# Fitting an antibody to an anti-sigma factor antagonist

How do you cover a greasy patch without stranding the charges around it? That was the problem posed by this site on an anti-sigma factor antagonist from Chloroflexota. Its nonpolar side chains invited burial, while their polar neighbours needed either water or a partner. Nothing here was measured: every structure and outcome was computed.

The target: MEITITTTGVIDQIIITGSIDALTAPQLINTINAHIHDGHPNVIADFSKVEFMSSAGLRAILASVKEARANGGDFRLAAPQPNVEKVLKMSGFHNIVKVFTNVDDALASFESQNNG

The starting antibody Fv: VH: EVQLQQSGPELVQPGASVKISCKTSGYEFDLINVHWVKQSHGKSLEWIGGIMSLLDKESYKQSFKDKATLTVDKSSSTAYMELNSLTSEDSAVYYCATGGLEYWGQGTLVTVSA VL: DILLTQSPAILSVSPGERVSFSCRASQSEYRHVHWFQQRINGSPRLLIEYAKNLASGIPSRFSGSGSGTDFTLTINSVESEDIADYYCQQGGTDTYTFGSGTKLEIK

The predicted pose of the binder on its target:
């Protein structure tokens, strides 16, 4: 699993490549939480290169959502592939986390609303 | 491939309780949110509540909080809805559906005899 | 609570005609509606997600449009199998609302 981070203003875009599962989720959580605690609680998880997400992965993403919100920000998803989008819908997670077709819409969402 | 199979029709007396089952197959149950919907004869669909298997977390429409109880049994991949203190107004078809409301059970007819 | 107003209550058309179903939301908070078909004695079937997105396995003669509070479901060329009730739906995790429905009849 590969993680690349790009910061635009107060928003961290986190680009994730590979699978989010029980083996990879701890590194992802630690990376996201470190950025949240460094004063960057507005997160866009770019899922365009995420090929698979397990139930353990979903639990880990939920933990990061809660951490971002607890620190006055939000955690939003962009560009999930069809198989991951199905996981988000079937689990009801798409009602908890804002999901966008592309990163630009996710970025715009922070500017058009109170973040948090 | 995702399928929801509901328990059969129920004829019950006023004041009784009924428990309807919704057995899921074709997908990992931990990744399924199950919703329940009421449809009285000739009327629209009315959302009752939902339960997230992953978190074991329920939510209810306010009008159903004292009427319905939602549970899951992960070992059998089955969701349940119990309706208590039944009256003729509870006579309806009850559906279960997955998160996103994409997959639906076949419905369970509950008839409360006057 | 969200109120979804569907009009008209009944649409009666000939095979091959274009038909449109109207849904108006009392609030713009959720921004989109979802559309369902229910044939007689059948379960609801998802047709359209997020106002415009065709659900898996749904024929391309179905389409959706609108945003905010005014939404339209359209069948380009009605077929006999389209005889059904049609519902719009809106809401999230803690509140789901269905419209009153529009019945489609074929002459």
């Amino acid at each position: 699993m590969e993680i690349t981070i790009t910061t635009t203003g107060v928003i961290d875009q986190i680009i994730i490549t590979g699978s989010i599962d029980a083996l990879t989720a701890p590194q992802l959580i630690n990376t996201i939480n470190a950025h949240i605690h460094d004063g960057h609680p507005n997160v866009i998880a770019d899922f365009s290169k995420v090929e698979f997400m397990s139930s353990a992965g979903l639990r880990a993403i939920l933990a990061s959502v809660k951490e971002a919100r607890a620190n006055g920000g939000d955690f939003r998803l962009a560009a999930p592939q069809p198989n991951v989008e199905k996981v988000l819908k079937m689990s009801g997670f798409h009602n908890i986390v804002k999901v966008f077709t592309n990163v630009d819409d996710a970025l715009a969402s922070f500017e058009s609303q109170n973040n948090g | 491939e995702v399928q929801l199979q509901q328990s059969g029709p129920e004829l019950v007396q006023p004041g009784a309780s009924v428990k309807i089952s919704c057995k899921t197959s074709g997908y990992e149950f931990d990744l399924i949110n199950v919703h329940w919907v009421k449809q009285s004869h000739g009327k629209s669909l009315e959302w009752i509540g939902g339960i997230m298997s992953l978190l074991d977390k329920e939510s209810y429409k306010q009008s159903f909080k004292d009427k319905a109880t939602l549970t899951v049994d992960k070992s059998s991949s089955t969701a349940y809805m119990e309706l208590n203190s039944l009256t003729s107004e509870d006579s309806a078809v009850y559906y279960c559906a997955t998160g996103g409301l994409e997959y639906w059970g076949q419905g369970t007819l509950v008839t409360v005899s006057a | 609570d969200i109120l979804l107003t569907q009009s008209p209550a009944i649409l009666s058309v000939s095979p091959g005609e274009r038909v449109s179903f109207s849904c108006r939301a009392s609030q713009s908070e959720y921004r989109h509606v979802h559309w369902f078909q229910q044939r007689i004695n059948g379960s609801p079937r998802l047709l359209i997600e997020y106002a415009k997105n065709l659900a898996s396995g749904i024929p391309s003669r179905f389409s959706g449009s609108g945003s905010g509070t005014d939404f339209t479901l359209t069948i380009n060329s009605v077929e006999s199998e389209d005889i059904a009730d049609y519902y719009c739906q809106q809401g999230g995790t803690d509140t789901y609302t269905f419209g009153s429905g529009t019945k489609l009849e074929i002459k």

I'll mark the heavy and light chains HC and LC, with sequential numbering along each chain.

At the outset, HC V2, Y27, T98 and Y103 gathered around the target's helical M90, while HC CDR-H2 lay against target L58, R59, L62 and I96. Salt bridges joined HC D30 to target R59 and LC E49 to target K89. Each design was compared with its parent sequence, the best so far.

## LC Y30F/Y96F

Predicted binding was improved by LC Y30F/Y96F, and both mutations were kept. In CDR-L3, LC Y96 had hydrogen-bonded to target N95; phenylalanine, lacking the hydroxyl, rested against it instead. LC position 30, in CDR-L1, had no consistent contact either way. That hydrogen bond seemed dispensable, though we cannot apportion the gain.

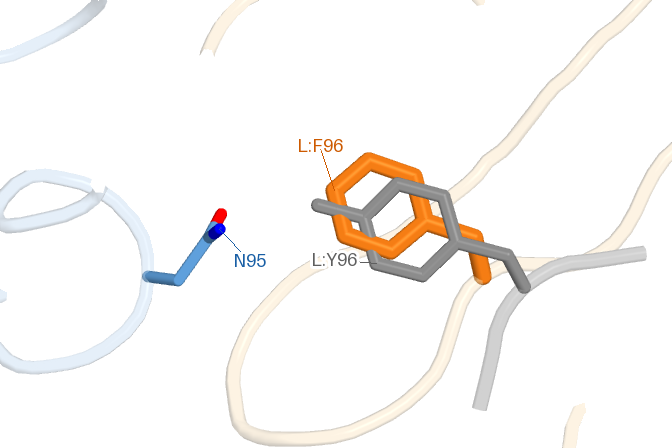
LC Y96F beside target N95, with the old side chain gray, the new one orange and the target blue. In every panel, a dashed line is a polar contact in that particular model; the text counts only contacts that most of the models share.

## HC D30L/L31W

The CDR-H1 pair HC D30L/L31W ranked far lower and was dropped. HC D30 had paired with target R59, while HC L31 had touched target S55 and V87 and shared a backbone hydrogen bond with S91. The mutant could not be placed reliably, so lost charge pairing and a bulky indole were only possible explanations.

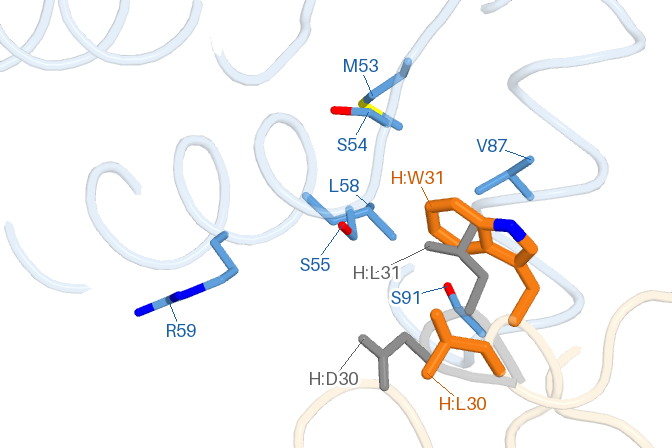
HC D30L/L31W near target S55, R59, V87 and S91.

## HC M52N and LC T93G

Computed binding went down with HC M52N and LC T93G, so neither stayed. In CDR-H2, asparagine exchanged methionine's packing against target I96 for a hydrogen bond to the S91 backbone. LC position 93 still grazed target N95. Elsewhere, HC Y27 gained target V87 and HC N33 lost target G92. Perhaps the polar bond did not repay the lost nonpolar contact.

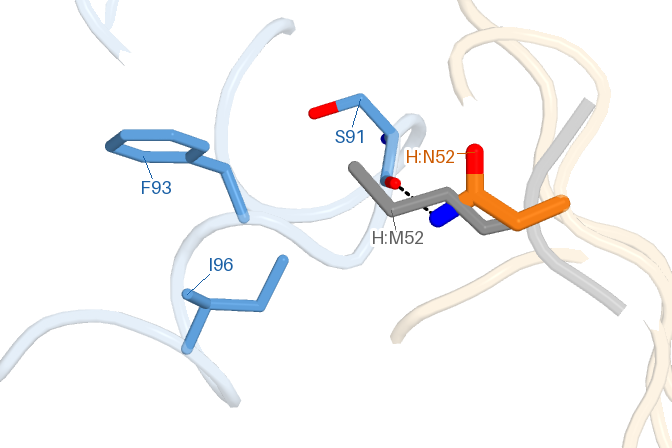
HC M52N with target S91, F93 and I96.

## LC T93D/F96L

LC T93D/F96L was predicted to be tolerated, without a gain, and the parent sequence stood. These CDR-L3 positions had both met target N95, the threonine only faintly, and neither replacement held a lasting contact. Packing there was apparently worth little, unless the mutations offset each other.

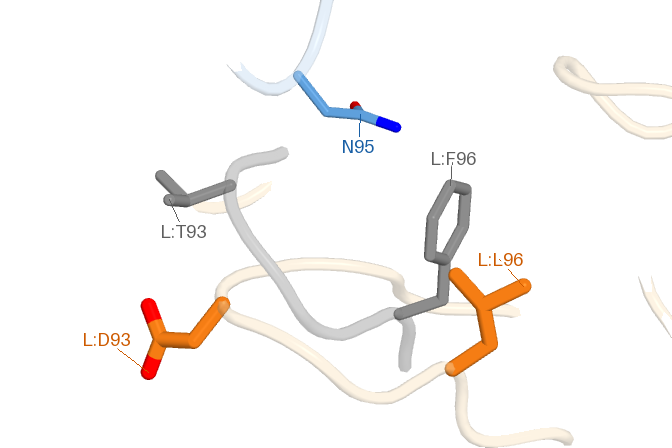
LC T93D/F96L beside target N95.

## LC N53R/T93D

LC N53R/T93D ranked higher and became the parent sequence. In CDR-L2, LC N53 had lacked a regular partner; the longer, positive arginine reached target E85 to form a salt bridge, despite the like charge of target K89 nearby. LC position 93 only brushed target N95, before and after. The bridge was the likelier contributor, although arginine was never tested alone.

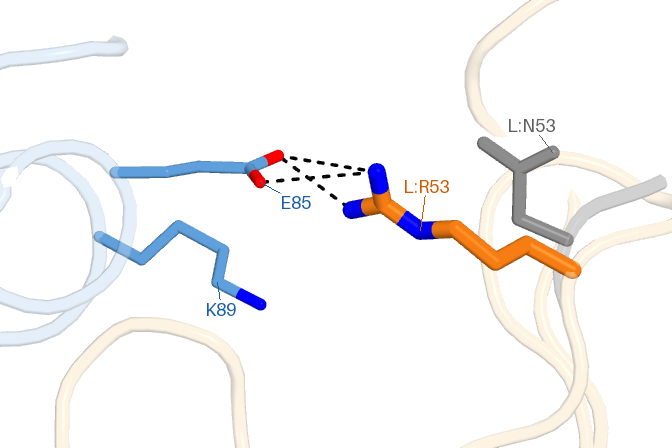
LC N53R with target E85 and K89.

## HC M52I and LC R53D

Predicted binding was greatly reduced by HC M52I with LC R53D, and both were discarded. Branched isoleucine gave up methionine's contact with target I96 and merely skimmed S91. Aspartate lost the bridge to target E85, as you would expect of another acid. HC Y27 picked up target V87, apparently too little compensation.

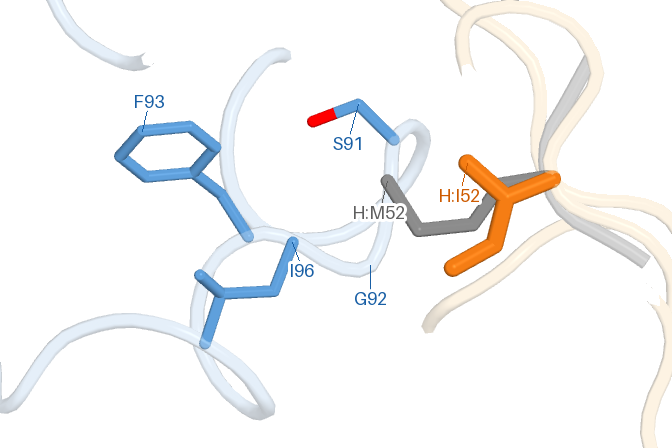
HC M52I among target S91, G92, F93 and I96.

## HC Y27E and LC D93Y

HC Y27E with LC D93Y was predicted to be severely damaging and went no further. HC Y27, in CDR-H1, had lain against target K86 and M90, whereas LC D93 had hardly reached target N95. No dependable structure emerged, but replacing an aromatic ring with a carboxylate beside methionine was a plausible cost.

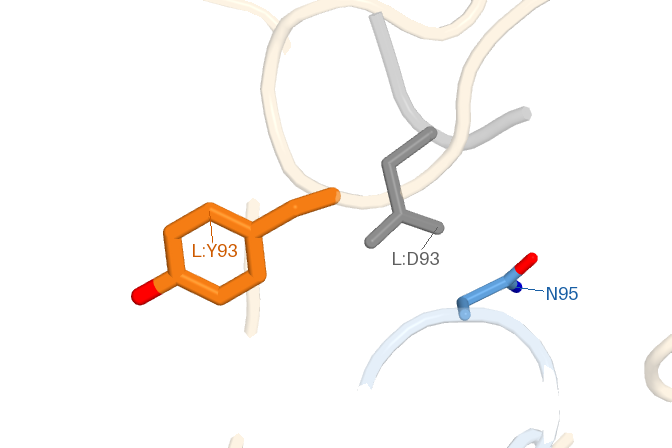
LC D93Y beside target N95.

## HC G99A/Y103R

In CDR-H3, HC G99A/Y103R sent computed binding sharply down, leaving the parent sequence in place. HC G99 had grazed target K89 and M90; HC Y103 had packed against target K86 and M90 and hydrogen-bonded to K86. The new arrangement was uncertain. Arginine may have been repelled by the lysines, or the loop may have needed glycine's flexibility.

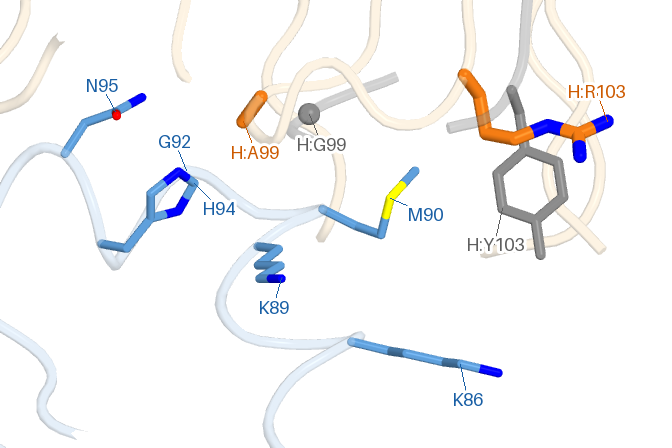
HC G99A/Y103R near target K86, K89 and M90.

## HC L31D/G99N

The design carrying HC L31D/G99N ranked far lower and was set aside. HC L31 had sat against target S55 and V87, with HC G99 just reaching target K89 and M90. Without a trustworthy pose, I can only suggest that aspartate was costly to strip of water, or that asparagine crowded CDR-H3.

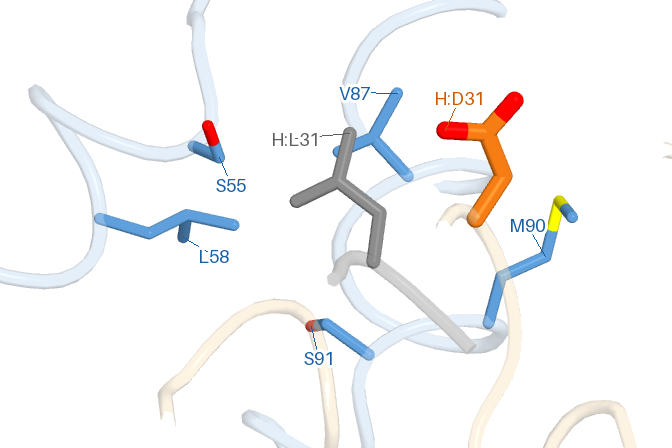
HC L31D among target S55, V87, M90 and S91.

## HC N33A and LC G91D

HC N33A with LC G91D was predicted to be advantageous, and both were carried forward. In CDR-H1, alanine kept the backbone hydrogen bond to target M90 and the packing against S91, giving up G92. Those retained contacts evidently needed no side-chain amide. In CDR-L3, aspartate hydrogen-bonded to target N95, where glycine had offered no stable contact. Either mutation could have supplied the gain.

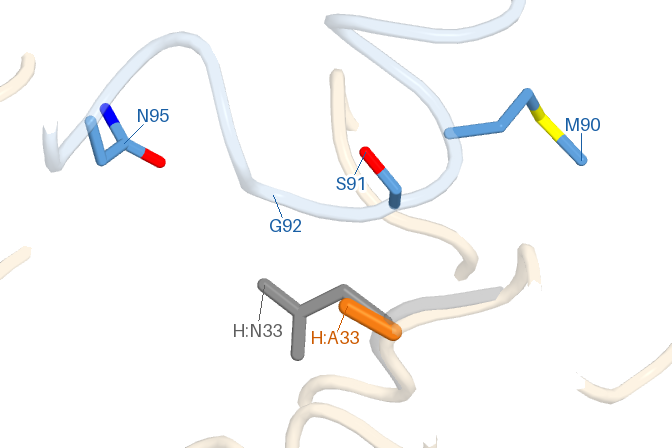
HC N33A with target M90, S91, G92 and N95.

## HC L31K/I32L/K57W and LC G92Y

Computed binding went up with HC L31K/I32L/K57W plus LC G92Y, which became the parent sequence. The antibody shifted, and CDR-H1 loosened. HC K31 lost leucine's packing and backbone bond, only skimming target S55, M90 and S91. HC L32 brushed target M90, where isoleucine had also grazed S91.

In CDR-H2, however, HC W57 lay across target L62, K66 and I96, whereas lysine had scarcely reached I96. A broad indole suited these aliphatic surfaces. In CDR-L3, LC Y92 replaced an unengaged glycine, packing against target K98 and F100 and making a backbone hydrogen bond to K98.

With the shift, HC H35 hydrogen-bonded to target N95, and HC L55 gained target L58 and F93. Meanwhile, HC Y27, E28 and L54 let go of target K86, S55 and L58, respectively. The new aromatic packing may have outweighed the losses, but no mutation was isolated.

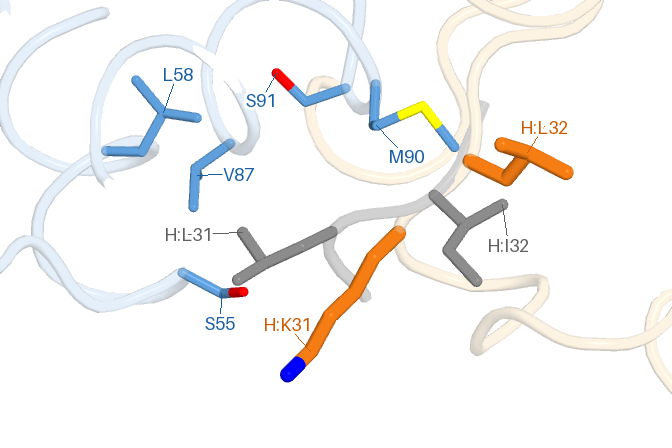
HC L31K/I32L near target S55, V87, M90 and S91.

## HC G100A/E102A

Predicted binding was essentially unchanged by HC G100A/E102A, which was not adopted. In CDR-H3, HC A100 settled against target K89, which glycine had only grazed, while HC A102 lost glutamate's faint contact with that lysine. Gains elsewhere, including HC L32 against target M90, came as HC T98 left that methionine. The exchanges may have cancelled.

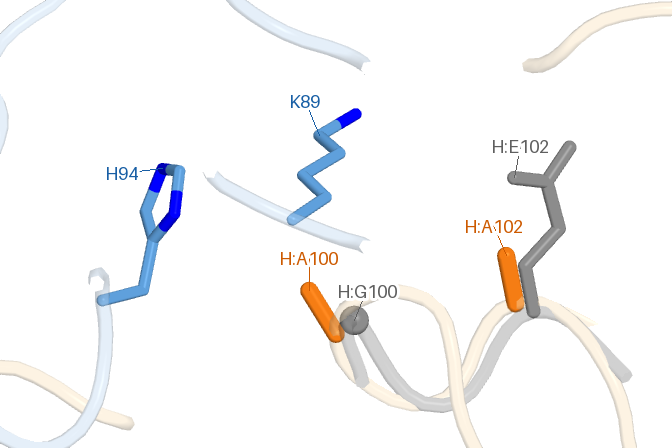
HC G100A/E102A with target K89 and H94.

## HC G100A and LC H32N

HC G100A with LC H32N ranked about level, so the parent sequence remained. Alanine again met target K89, now adding a backbone hydrogen bond. In CDR-L1, asparagine preserved histidine's bond to the target V99 backbone but lost its packing against F100. HC H35 traded its bond to target N95 for packing, and LC Y50 and Y92 reached target H94 and S109, respectively, with no evident net benefit.

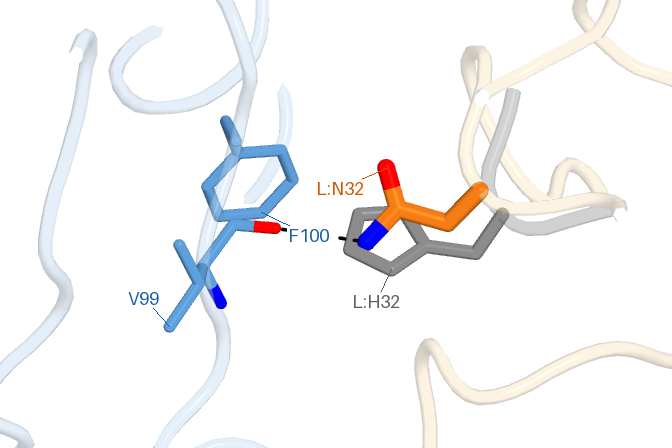
LC H32N beside target V99 and F100.

## HC G100A and LC K52S

Pairing HC G100A with LC K52S left computed binding about the same, and neither was retained. Alanine once more packed against target K89, and the HC G99 backbone gained a hydrogen bond to target H94. LC position 52, in CDR-L2, had no persistent partner either way. Across these pairings, the extra methyl seemed to fit without adding much.

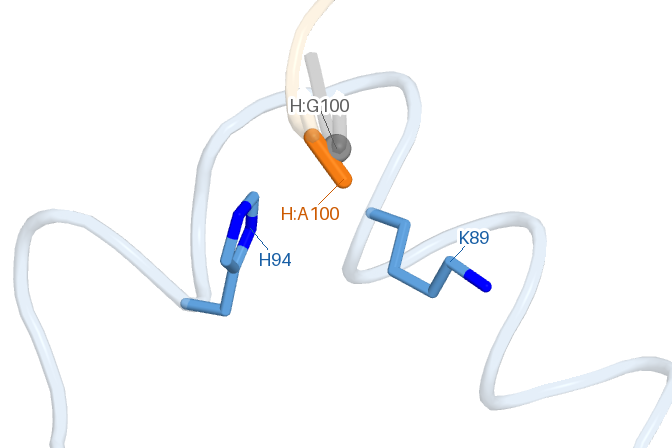
HC G100A with target K89 and H94.

## HC L32R and LC Y92V

HC L32R with LC Y92V was predicted to be strongly damaging and was rejected. HC L32 had lightly touched target M90, while LC Y92 had engaged target K98 and F100. The mutant's placement was unreliable. Valine may have been too short to replace the ring, or arginine's charge unwelcome near methionine.

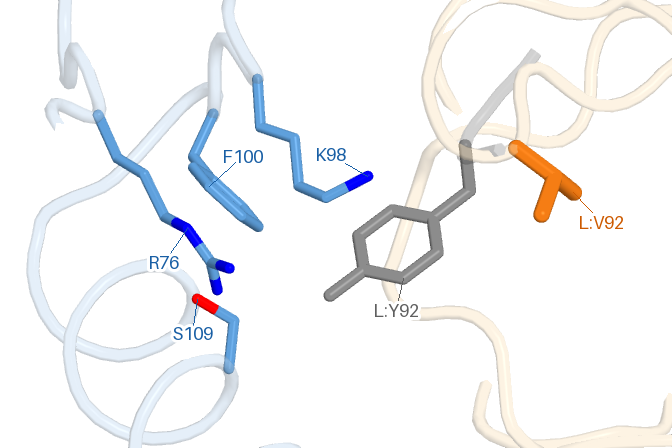
LC Y92V, overlaid on the parent sequence's pose, near target R76, K98, F100 and S109.

## HC L31K/I32L/N33A/K57W and LC Y30F/N53R/G91D/G92Y/T93D/Y96F

Together, these mutations made the best design, which ranked far higher than the start and had a confidently predicted interface.

Its sequence: VH: EVQLQQSGPELVQPGASVKISCKTSGYEFDKLAVHWVKQSHGKSLEWIGGIMSLLDWESYKQSFKDKATLTVDKSSSTAYMELNSLTSEDSAVYYCATGGLEYWGQGTLVTVSA VL: DILLTQSPAILSVSPGERVSFSCRASQSEFRHVHWFQQRINGSPRLLIEYAKRLASGIPSRFSGSGSGTDFTLTINSVESEDIADYYCQQDYDDTFTFGSGTKLEIK

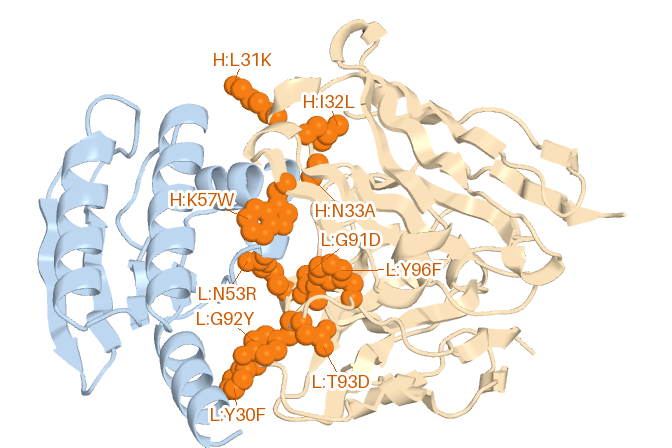
The whole final complex, with the target pale blue, the antibody pale orange and side chains differing from the start as orange spheres.

So what did this target want? The predictions favored aromatic cover for target M90 from HC Y27 and Y103, with a backbone hydrogen bond from HC position 33, where alanine sufficed. They favored large nonpolar side chains, HC M52, L55 and W57, over the patch formed by target L58, L62, F93 and I96.

On the light chain, they favored rings around target F100, supplied by LC H32, Y92 and the initially unengaged F30. Complementary charges completed the modelled interface: LC R53 with target E85, LC E49 with target K89, and LC R31 with target D105. Extra contacts alone, such as those of HC A100, brought no clear predicted reward.

The cautions all came from combined mutations, so each remained an inference. The predictions disfavored shortening HC M52, reversing the charge of LC R53, shrinking LC Y92 or enlarging HC G99. HC position 31 accepted lysine in a shifted pose, but designs with tryptophan or aspartate there fared poorly. Near target M90, the predictions favored keeping charge out of HC positions 27, 32 and 103.